# Reading an Antibody Interface on a PqqD Family Protein

The surface this antibody Fv covers is built from strands, with parts of helices and loops alongside. It belongs to a PqqD family protein from Nocardiopsis. Structures and outcomes here are all computed, not measured, and are judged at the modelled interface.

Target sequence: MNMVAYIPSESVKFVLQQDGGMLLDLSNGHFYGLNPTSALLWNALIGGTDPEELTENLSAETGADPQIVKADVTRLVQDLCERGLLSPEGE

Starting design, VH and VL: VH: QVQLVQSGSELKKPGASVKVSCKASEYISTILTINWVKQAPGQGFEWMGWIFVEYGVATYAQGFTGRFVFSLDTSVSTAYLQISSLKAEDTATYYCANIEDFALYYWGQGTTVTVSS VL: DVVMTQTPPSLPVNPGEPASISCRSSQSQRYGFLLQGNHWYLQKPGQSPQLLIYKDSERFSGVPDRFSGSGSGTDFTLKISWVEAEDVGVYFCSQLSSSPLTFGGGTKLEIK

Structure prediction before any mutation:
């Protein structure tokens, strides 16, 4: 529903790992592990895919209840923003 | 698999400096971070911070932002911990370790620095 | 900082008996789309630490299957199905979710 694009913080780098990925924040020295699904979602978000499309794709791939998936995707985006890893474009 | 080999133990006087080395068995560019961990005698572990190898950027934990410097020499696949103005409280074993899959996978053998007058 | 509270501090065990070590984090370790798991290390006498279990339950290469990890959120457990003489040492839990990386206080496992 929201047409907001997201951009990564300039200090954040994605590093591919054996099982998913890792976000590395060079500004504060934190890093965060991403499972394979989260790594794919991160790359789609920063590539311009909006959260509603992500919800639809993940629901279709997993067969999970779309409302549950929507809540999970929404919370992921919120968590990434709260940690300073992601922000809405234009803010 | 990575092997991390540290320099030998050192006996120092207060006010001196020490530089601990940590040599990687593989090209250090294949390692994401080199972490430094302090273990005072009879104590647990205290993370001192890390250096991101690709970017050469060091991050220091609180309490290690002054007299402690992390550095790299990629030509010899070696990371360094330098401690200046040594104090008695710096007496500890210092470890280097890399991170993989969110854990400290491989640890150096440790370098014991003893500061006594 | 995330505080890791580890119990017991000392664990004397007869050979062949099971052992269990607990670790509690001061902040929930969330697992959904973000991994912020608990890790276990063993420091044998006179040696550097070695990784045993990472991401709560994954055994590191070469670790015997008598070691197992479980738990999520704030409560984590390391179990040894039967203790052998080579298991003597100090066990540490740790987390890597944000700076700084923090460790539990340790559990010294000894043979009675």
């Amino acid at each position: 529903m929201n047409m907001v694009a997201y951009i990564p913080s300039e200090s954040v780098k994605f590093v591919l790992q054996q099982d998913g990925g890792m976000l590395l924040d060079l500004s504060n020295g934190h890093f965060y592990g991403l499972n394979p699904t989260s790594a794919l979602l991160w790359n789609a978000l920063i590539g311009g895919t909006d959260p509603e499309e992500l919800t639809e794709n993940l629901s279709a791939e997993t067969g999970a209840d779309p409302q549950i998936v929507k809540a999970d995707v929404t919370r992921l985006v919120q968590d990434l923003c709260e940690r300073g890893l992601l922000s809405p474009e234009g803010e | 698999q990575v092997q991390l080999v540290q320099s030998g133990s050192e006996l120092k006087k207060p006010g001196a400096s020490v530089k601990v080395s940590c040599k990687a068995s593989e090209y250090i560019s294949t390692i994401l971070t080199i972490n430094w961990v302090k273990q005072a005698p009879g104590q647990g572990f205290e993370w001192m911070g890390w250096i991101f190898v690709e970017y050469g950027v060091a991050t220091y934990a609180q309490g290690f932002t002054g007299r402690f410097v992390f550095s790299l020499d990629t030509s010899v696949s070696t990371a360094y911990l330098q401690i200046s103005s040594l104090k008695a409280e710096d007496t500890a074993t210092y470890y280097c370790a890399n991170i993989e899959d969110f854990a400290l996978y491989y640890w150096g053998q440790g370098t014991t620095v003893t500061v006594s007058s | 900082d995330v505080v890791m509270t580890q119990t017991p501090p000392s664990l004397p065990v007869n050979p062949g008996e099971p052992a269990s070590i607990s670790c509690r984090s001061s902040q929930s370790q969330r697992y959904g789309f973000l991994l912020q798991g608990n890790h276990w290390y063993l420091q044998k006498p006179g040696q550097s630490p070695q990784l045993l279990i990472y991401k709560d339950s994954e055994r590191f290469s070469g670790v015997p299957d008598r070691f197992s990890g479980s738990g999520s959120g704030t409560d984590f457990t390391l179990k040894i199905s039967w203790v052998e003489a080579e298991d003597v040492g100090v066990y540490f839990c740790s987390q890597l979710s944000s700076s700084p990386l923090t460790f539990g206080g340790g559990t010294k496992l000894e043979i009675k």

Residues are numbered sequentially along each chain. On the target, greasy residues (M22, L24, L26, F31, L34) share the site with charged ones (K13, D19, D79, R83). VH sits mainly over the strands. VL also reaches the helix residues L76 and D79. The starting design is the first "current lead"; a candidate replaces it only by scoring above it.

## 1. VH 55, VL 97 and VL 99

Q: The mutations are Y to G at position 55 in VH (CDR-H2), and S to N at 97 and S to K at 99 in VL (CDR-L3). Y55 packs against target K13 and L26, S97 lightly meets F31 and Y32, and the backbone of S99 hydrogen-bonds to H30. How does the candidate fare?

A: It scores below the current lead, which stays. The model doesn't place the new residues confidently, so their contacts can't be read. One likely factor is that glycine has no side chain to replace tyrosine's packing.

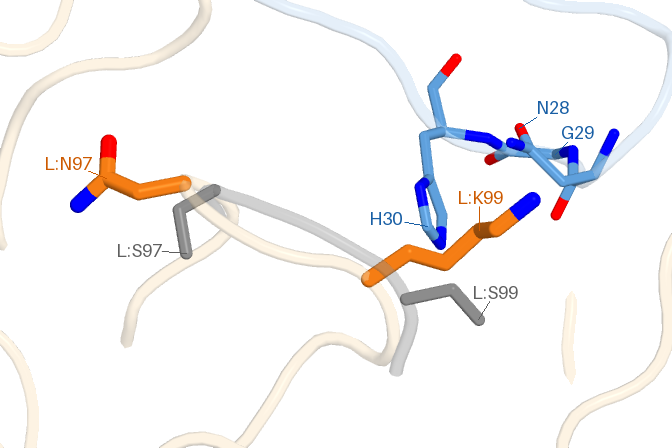
VL S99K and S97N near target N28, G29 and H30, laid onto the earlier design's pose; old side chains are gray, new ones orange and target residues blue. In every panel, a dashed line is a polar contact in that particular model; some don't hold up in repeat predictions, and the text doesn't count them.

## 2. VH 52, VH 59 and VL 97

Q: In CDR-H2, F becomes W at position 52 and T becomes L at 59; in VL, S becomes F at 97. F52 packs on target L24 and L26, T59 on G29, and S97 only grazes F31 and Y32. What changes?

A: The candidate scores level with the current lead, so nothing is carried forward. W52 shifts its packing to V15, M22 and L24, giving up L26. L59 stays on G29, and F97 still only grazes its neighbors. Swapping one large aromatic for another probably trades contacts rather than adding them.

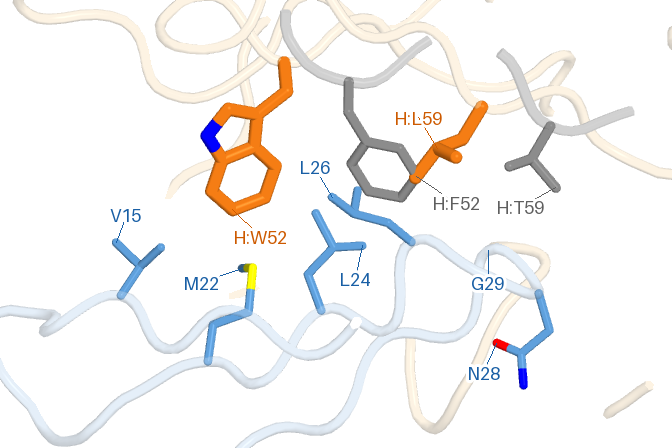
VH F52W and T59L near target V15, M22, L24, L26, N28 and G29.

## 3. VH 55 again, with VL 97 and VL 99

Q: Now VH takes Y to D at position 55, while VL takes S to Y at 97 and S to H at 99. The old residues are those of the first candidate: Y55 on K13 and L26, S97 beside F31 and Y32, S99 bonded through its backbone to H30. Does this combination do better?

A: No, it scores below the current lead, and again the new contacts can't be read with confidence. Aspartate could in principle attract K13, but it is much smaller than tyrosine and poorly suited to greasy L26. That may contribute, though three mutations moved together.

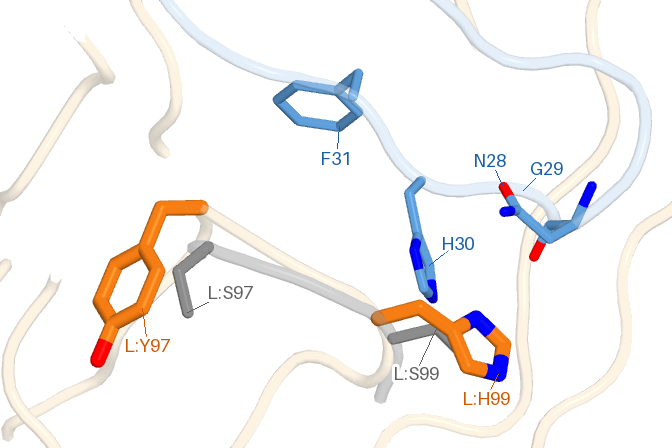
VL S99H and S97Y near target N28, G29, H30 and F31, laid onto the earlier design's pose.

## 4. VH 32, VH 99 and VL 30

Q: The mutations are L to D at position 32 (CDR-H1) and I to M at 99 (CDR-H3) in VH, plus R to V at 30 (CDR-L1) in VL. L32 packs on target V15 and M22, and I99 on F31. R30 forms a salt bridge with D79 but also sits near the like-charged R75. What is the net effect?

A: There is hardly any: the candidate scores about level, and the current lead stays. D32 and V30 hold no lasting contact, and M99 touches F31 only lightly. Meanwhile the backbones of VL S97 and S99 gain hydrogen bonds to the backbones of G33 and F31. These gains may offset the losses.

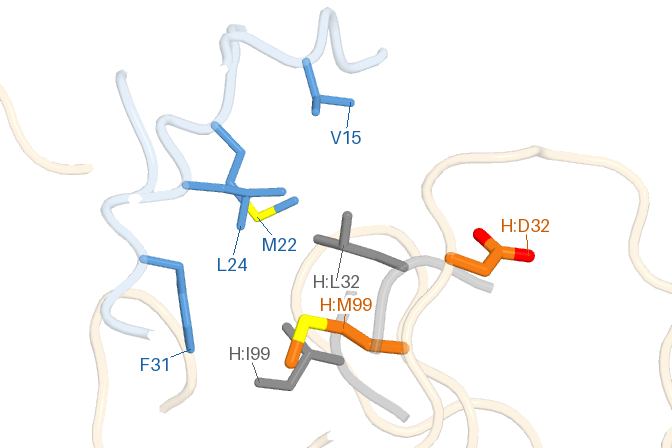
VH L32D and I99M near target V15, M22, L24 and F31.

## 5. VH 101 and VL 97

Q: Here D becomes E at position 101 in CDR-H3, and S becomes W at 97 in VL. D101 lies lightly against target Q17 and Q18, and S97 against F31 and Y32. Does extra length or bulk help?

A: The score is about the same, so the current lead is unchanged. E101 now comes near D19, and two negative charges should repel. W97, for all its size, makes only slight contact with F31 and Y32.

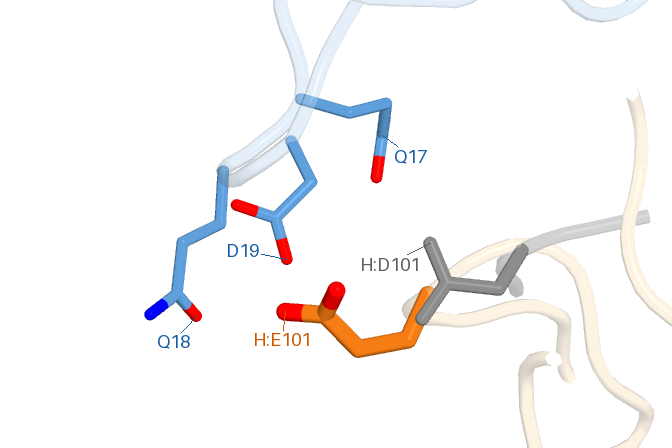
VH D101E near target Q17, Q18 and D19.

## 6. VL 35 and VL 37

Q: Both mutations are in CDR-L1: L to V at position 35 and G to M at 37. L35 packs on target G33, L34 and N35 and shares a backbone-to-backbone hydrogen bond with G33. G37 has no lasting contact. What does the pair do?

A: The candidate scores above the current lead and replaces it, so V35 and M37 are carried forward. The contacts don't explain why. V35 now packs only on N35, M37 touches nothing steadily, and the one visible gain is a backbone hydrogen bond between VL S97 and G33.

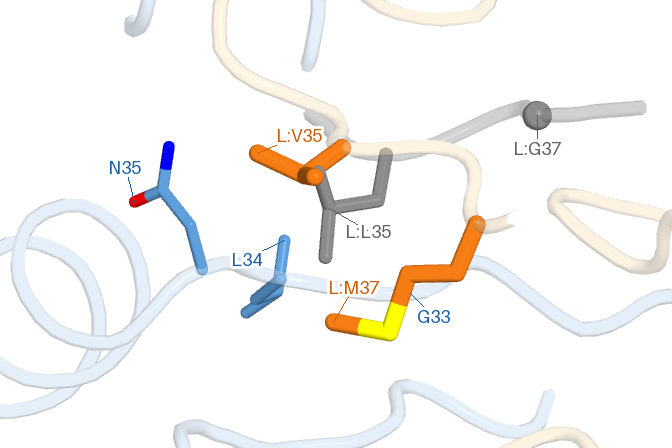
VL L35V and G37M near target G33, L34 and N35.

## 7. VH 101, VL 31 and VL 34

Q: VH takes D to N at position 101; VL takes Y to D at 31 and L to F at 34, both in CDR-L1. D101 bonds through its backbone to Q17 and through its side chain to the backbone of Q18. Y31 has no steady partner, and L34 packs on Y32. How does this fare?

A: This candidate scores above the current lead, so N101, D31 and F34 are carried forward. F34 reaches Y32, L34, L80, R83 and L85, whereas N101 keeps only the backbone bond to Q17 and D31 sits near like-charged D79. The larger, nonpolar F34 is a plausible contributor, but the trial doesn't isolate it.

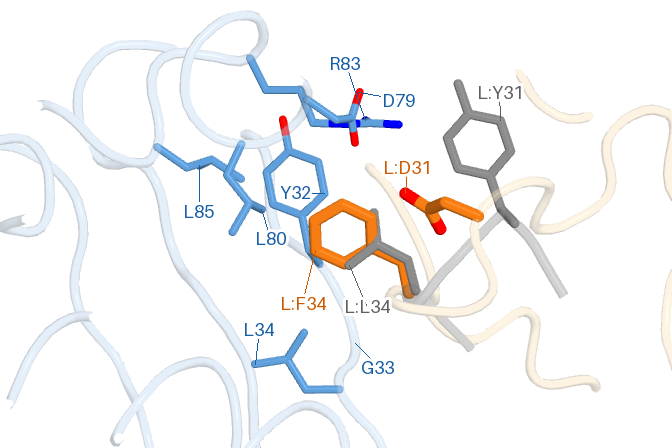
VL L34F and Y31D near target Y32, G33, L34, D79, L80, R83 and L85.

## 8. VH 100, VL 33 and VL 34

Q: The mutations are E to Y at position 100 in VH, and F to T at 33 and F to Q at 34 in VL. E100 just meets target Q17. F33 packs among L34, S38, L41, L76 and L80, with a backbone hydrogen bond to S38, and F34 has the broad packing just described. Can polar side chains take over?

A: The candidate scores below the current lead, which stays. T33 gains a hydrogen bond to Y32 but packs only on L76, and Q34 packs only on Y32. VH N101 gains hydrogen bonds at D19, apparently without making up the difference. Smaller or polar side chains probably fill this greasy area poorly.

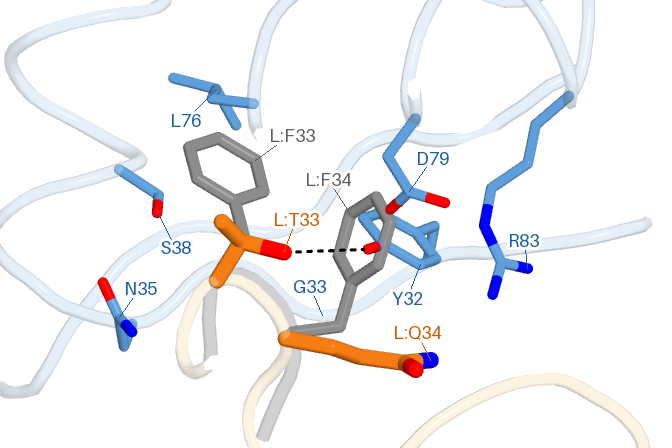
VL F33T and F34Q near target Y32, G33, N35, S38, L76, D79 and R83.

## 9. VH 55 and VL 32

Q: Y becomes H at position 55 in CDR-H2, and G becomes L at 32 in CDR-L1. Y55 packs on target K13 and L26, while G32 brushes S38. Where does this land?

A: Below the current lead, so neither mutation is kept. H55 holds L26 but loses K13, L32 finds no steady partner, and VL F34 loses L85. Histidine is smaller than tyrosine, which may explain its shorter list of contacts.

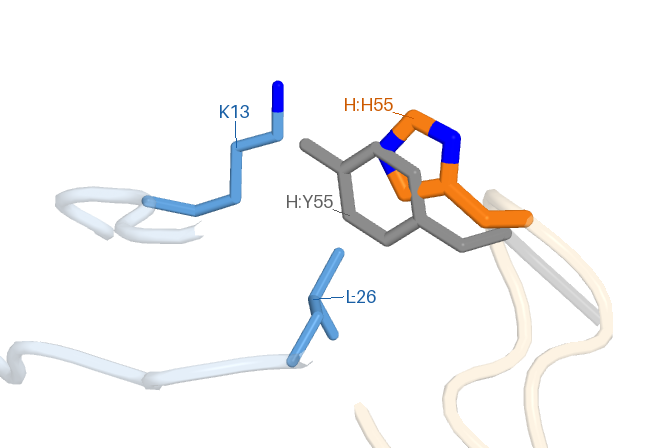
VH Y55H near target K13 and L26.

## 10. VH 32, VL 33 and VL 34

Q: In VH, L becomes F at position 32; in VL, F becomes D at 33 and F becomes Y at 34. L32 packs on target V15. F33 and F34 hold the greasy contacts described earlier, around L34, L76 and L80. Do new polar bonds pay for the change?

A: Apparently not, as the candidate scores below the current lead. D33 gains a salt bridge with R75 and Y34 a hydrogen bond to D79, while F32 adds M22. But D33 packs only on L76, and Y34 loses Y32, L80, R83 and L85. A charge at 33 probably sits badly among nonpolar residues.

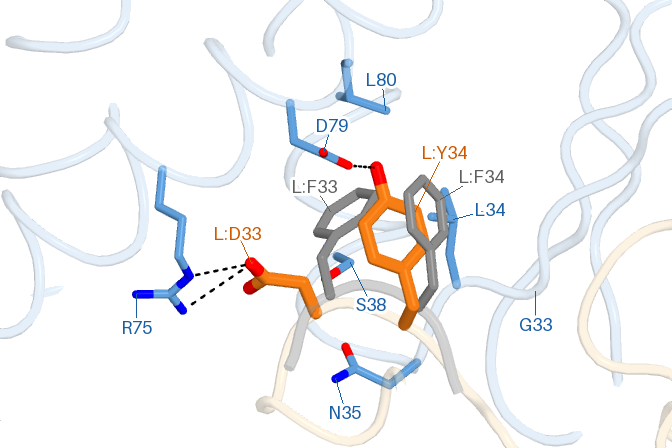
VL F34Y and F33D near target G33, L34, N35, S38, R75, D79 and L80.

## 11. VH 101, VL 34 and VL 35

Q: The mutations are N to S at position 101 in VH, and F to Y at 34 and V to K at 35 in VL. N101 bonds through its backbone to target Q17, and F34 packs broadly. V35 packs on G33 and N35 and shares a backbone hydrogen bond with G33. What follows?

A: The candidate scores below the current lead. S101 keeps its backbone bond, which is no surprise, since that bond doesn't use the side chain. Y34 bonds to D79 and R83 but packs only on L34, and K35 keeps only N35. Lost nonpolar packing is the likelier cost, though the mutations can't be separated.

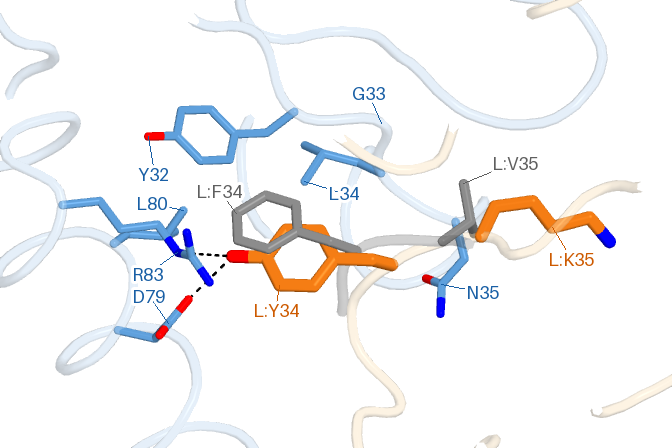
VL F34Y and V35K near target Y32, G33, L34, N35, D79, L80 and R83.

## 12. VH 32, VL 98 and VL 99

Q: VH takes L to F at position 32, and CDR-L3 takes S to Y at 98 and S to N at 99. L32 packs on target V15, S98 skims F31, and S99 packs on F31. Is there a gain?

A: The score is about level, and the current lead stays. F32 adds L24, and the N99 side chain hydrogen-bonds to the backbone of G29 while packing on H30. Y98 has no lasting contact, and VH Y55 loses L26. Gains and losses seem to balance.

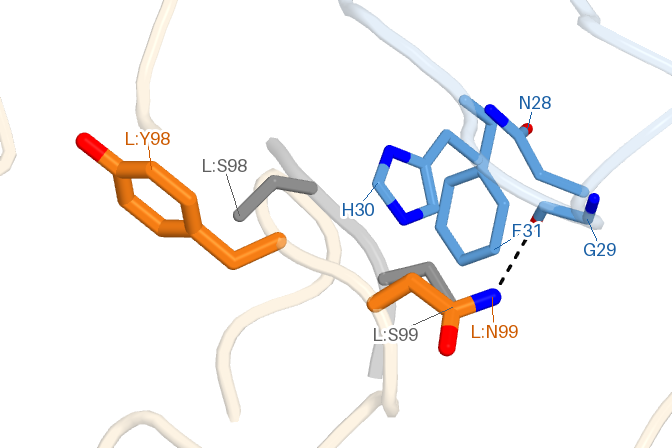
VL S99N and S98Y near target N28, G29, H30 and F31.

## 13. VH 32 and VL 99

Q: This candidate carries L to N at position 32 in VH and S to T at 99 in VL. L32 packs on target V15, and S99 on F31. What is the result?

A: It scores below the current lead. N32 only lightly touches V15 and Q17, while T99 packs on H30 and F31 and hydrogen-bonds to H30. Polar N32 suits V15 less well than leucine, but D32 scored level in the fourth candidate, so the contacts don't settle the cause.

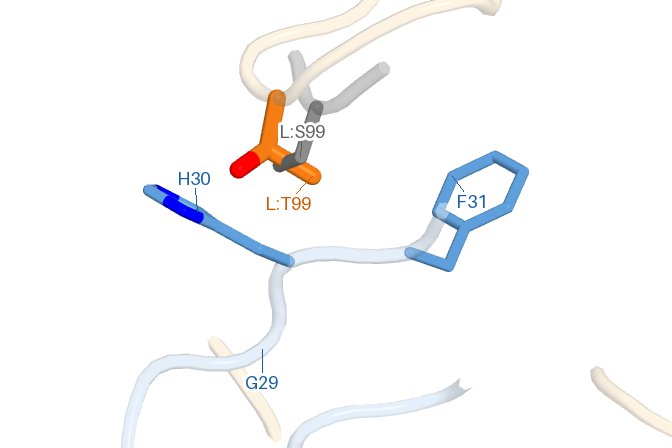
VL S99T near target G29, H30 and F31.

## 14. VH 52, VL 54 and VL 101

Q: F becomes Y at position 52 in CDR-H2; in VL, Y becomes N at 54, in the framework, and L becomes V at 101, in CDR-L3. F52 packs on target L24 and L26, and the two VL residues have no steady contact. What happens?

A: The candidate scores above the current lead, so Y52, N54 and V101 are carried forward. Y52 keeps both leucines and adds K13, V101 packs on F31, and N54 still touches nothing. Elsewhere, VH Y55 gains a hydrogen bond to K13 and VL D31 a salt bridge with R83. Tyrosine, both aromatic and polar, plausibly suits leucines beside a lysine, though it isn't tested alone.

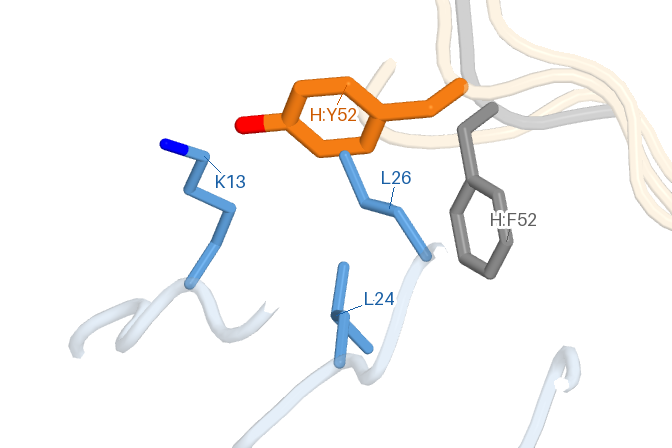
VH F52Y near target K13, L24 and L26.

## 15. VH 50, VL 31 and VL 96

Q: The mutations are W to M at position 50 in CDR-H2, and D to T at 31 and L to K at 96 in VL. W50 packs on target L24, L26, G29 and F31. D31 pairs with R83 despite lying near D79, and L96 barely meets F31. How much does this matter?

A: A great deal: the candidate scores far below the current lead. M50 keeps G29 and F31 but loses both leucines, and T31 has no steady contact, though K96 does pack on F31. VH Y55 also loses its bond to K13. The smaller, non-aromatic M50 likely covers less surface, but the drop belongs to all three mutations together.

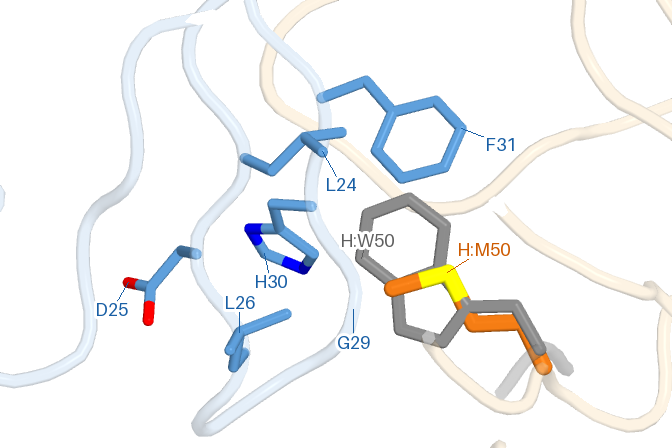
VH W50M near target L24, D25, L26, G29, H30 and F31.

## 16. VH 35, VL 31 and VL 99

Q: Here N becomes F at position 35 in CDR-H1, D becomes Y at 31 in CDR-L1, and S becomes T at 99 in CDR-L3. N35 lightly touches target F31, D31 pairs with R83 near D79, and S99 packs on H30. Does the balance shift?

A: Barely, if at all: the score is about level, and the current lead stays. F35 packs on F31, Y31 has no steady contact, and T99 remains on H30. VH Y55 loses its hydrogen bond to K13, while VL F34 regains L80. The new aromatic packing may offset the lost polar contacts.

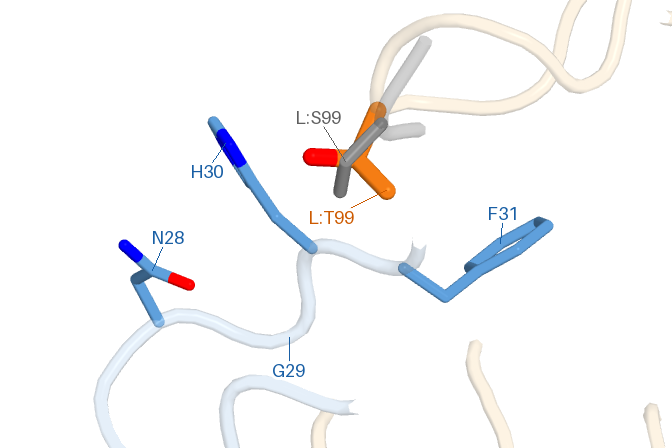
VL S99T near target N28, G29, H30 and F31.

## The final design

The best design overall is the lead set by the fourteenth candidate. It differs from the start by F52Y and D101N in VH, and by Y31D, L34F, L35V, G37M, Y54N and L101V in VL. It scores far above the starting design, with moderate confidence in its modelled interface.

Final design, VH and VL: VH: QVQLVQSGSELKKPGASVKVSCKASEYISTILTINWVKQAPGQGFEWMGWIYVEYGVATYAQGFTGRFVFSLDTSVSTAYLQISSLKAEDTATYYCANIENFALYYWGQGTTVTVSS VL: DVVMTQTPPSLPVNPGEPASISCRSSQSQRDGFFVQMNHWYLQKPGQSPQLLINKDSERFSGVPDRFSGSGSGTDFTLKISWVEAEDVGVYFCSQLSSSPVTFGGGTKLEIK

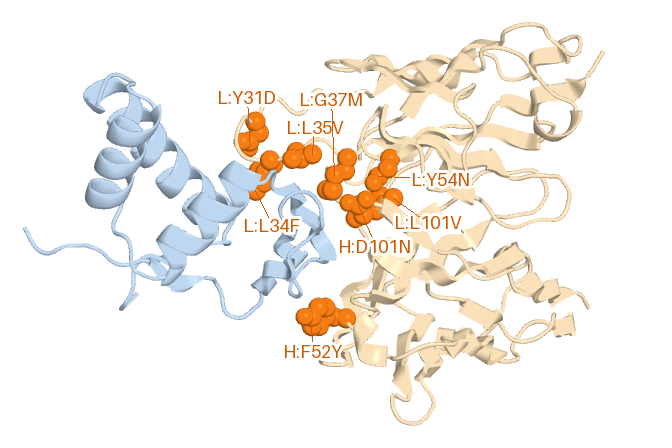
The whole final complex, with the target pale blue, the binder pale orange and the side chains that differ from the start shown as orange spheres.

## What this target wants from a binder

The predictions favor large aromatic side chains from CDR-H2 over the strands. W50 covers L24, L26, G29 and F31, and Y52 and Y55 work beside K13 and L26. At 55, the smaller G, D and H all come in candidates that score lower. At 52, W scores level and Y arrives with a gain.

In CDR-L1, nonpolar aromatics look best at 33 and 34, near L34, L76 and L80. T or D at 33, and Q or Y at 34, appear only in lower-scoring candidates, even when they form new polar bonds. Small, nonpolar V35 fits beside G33 and N35, and K35 appears only in a candidate that scores lower.

Charge calls for care. VL K55 pairs with D19, and D31 can pair with R83, but D31 also lies near D79, and Y31 scores level in the last candidate. Other positions are more tolerant or unresolved: VH 32 accepts F or D in level candidates, and VL 99 gives mixed results with T. Since most mutations were tried together, these are leanings to test, not rules.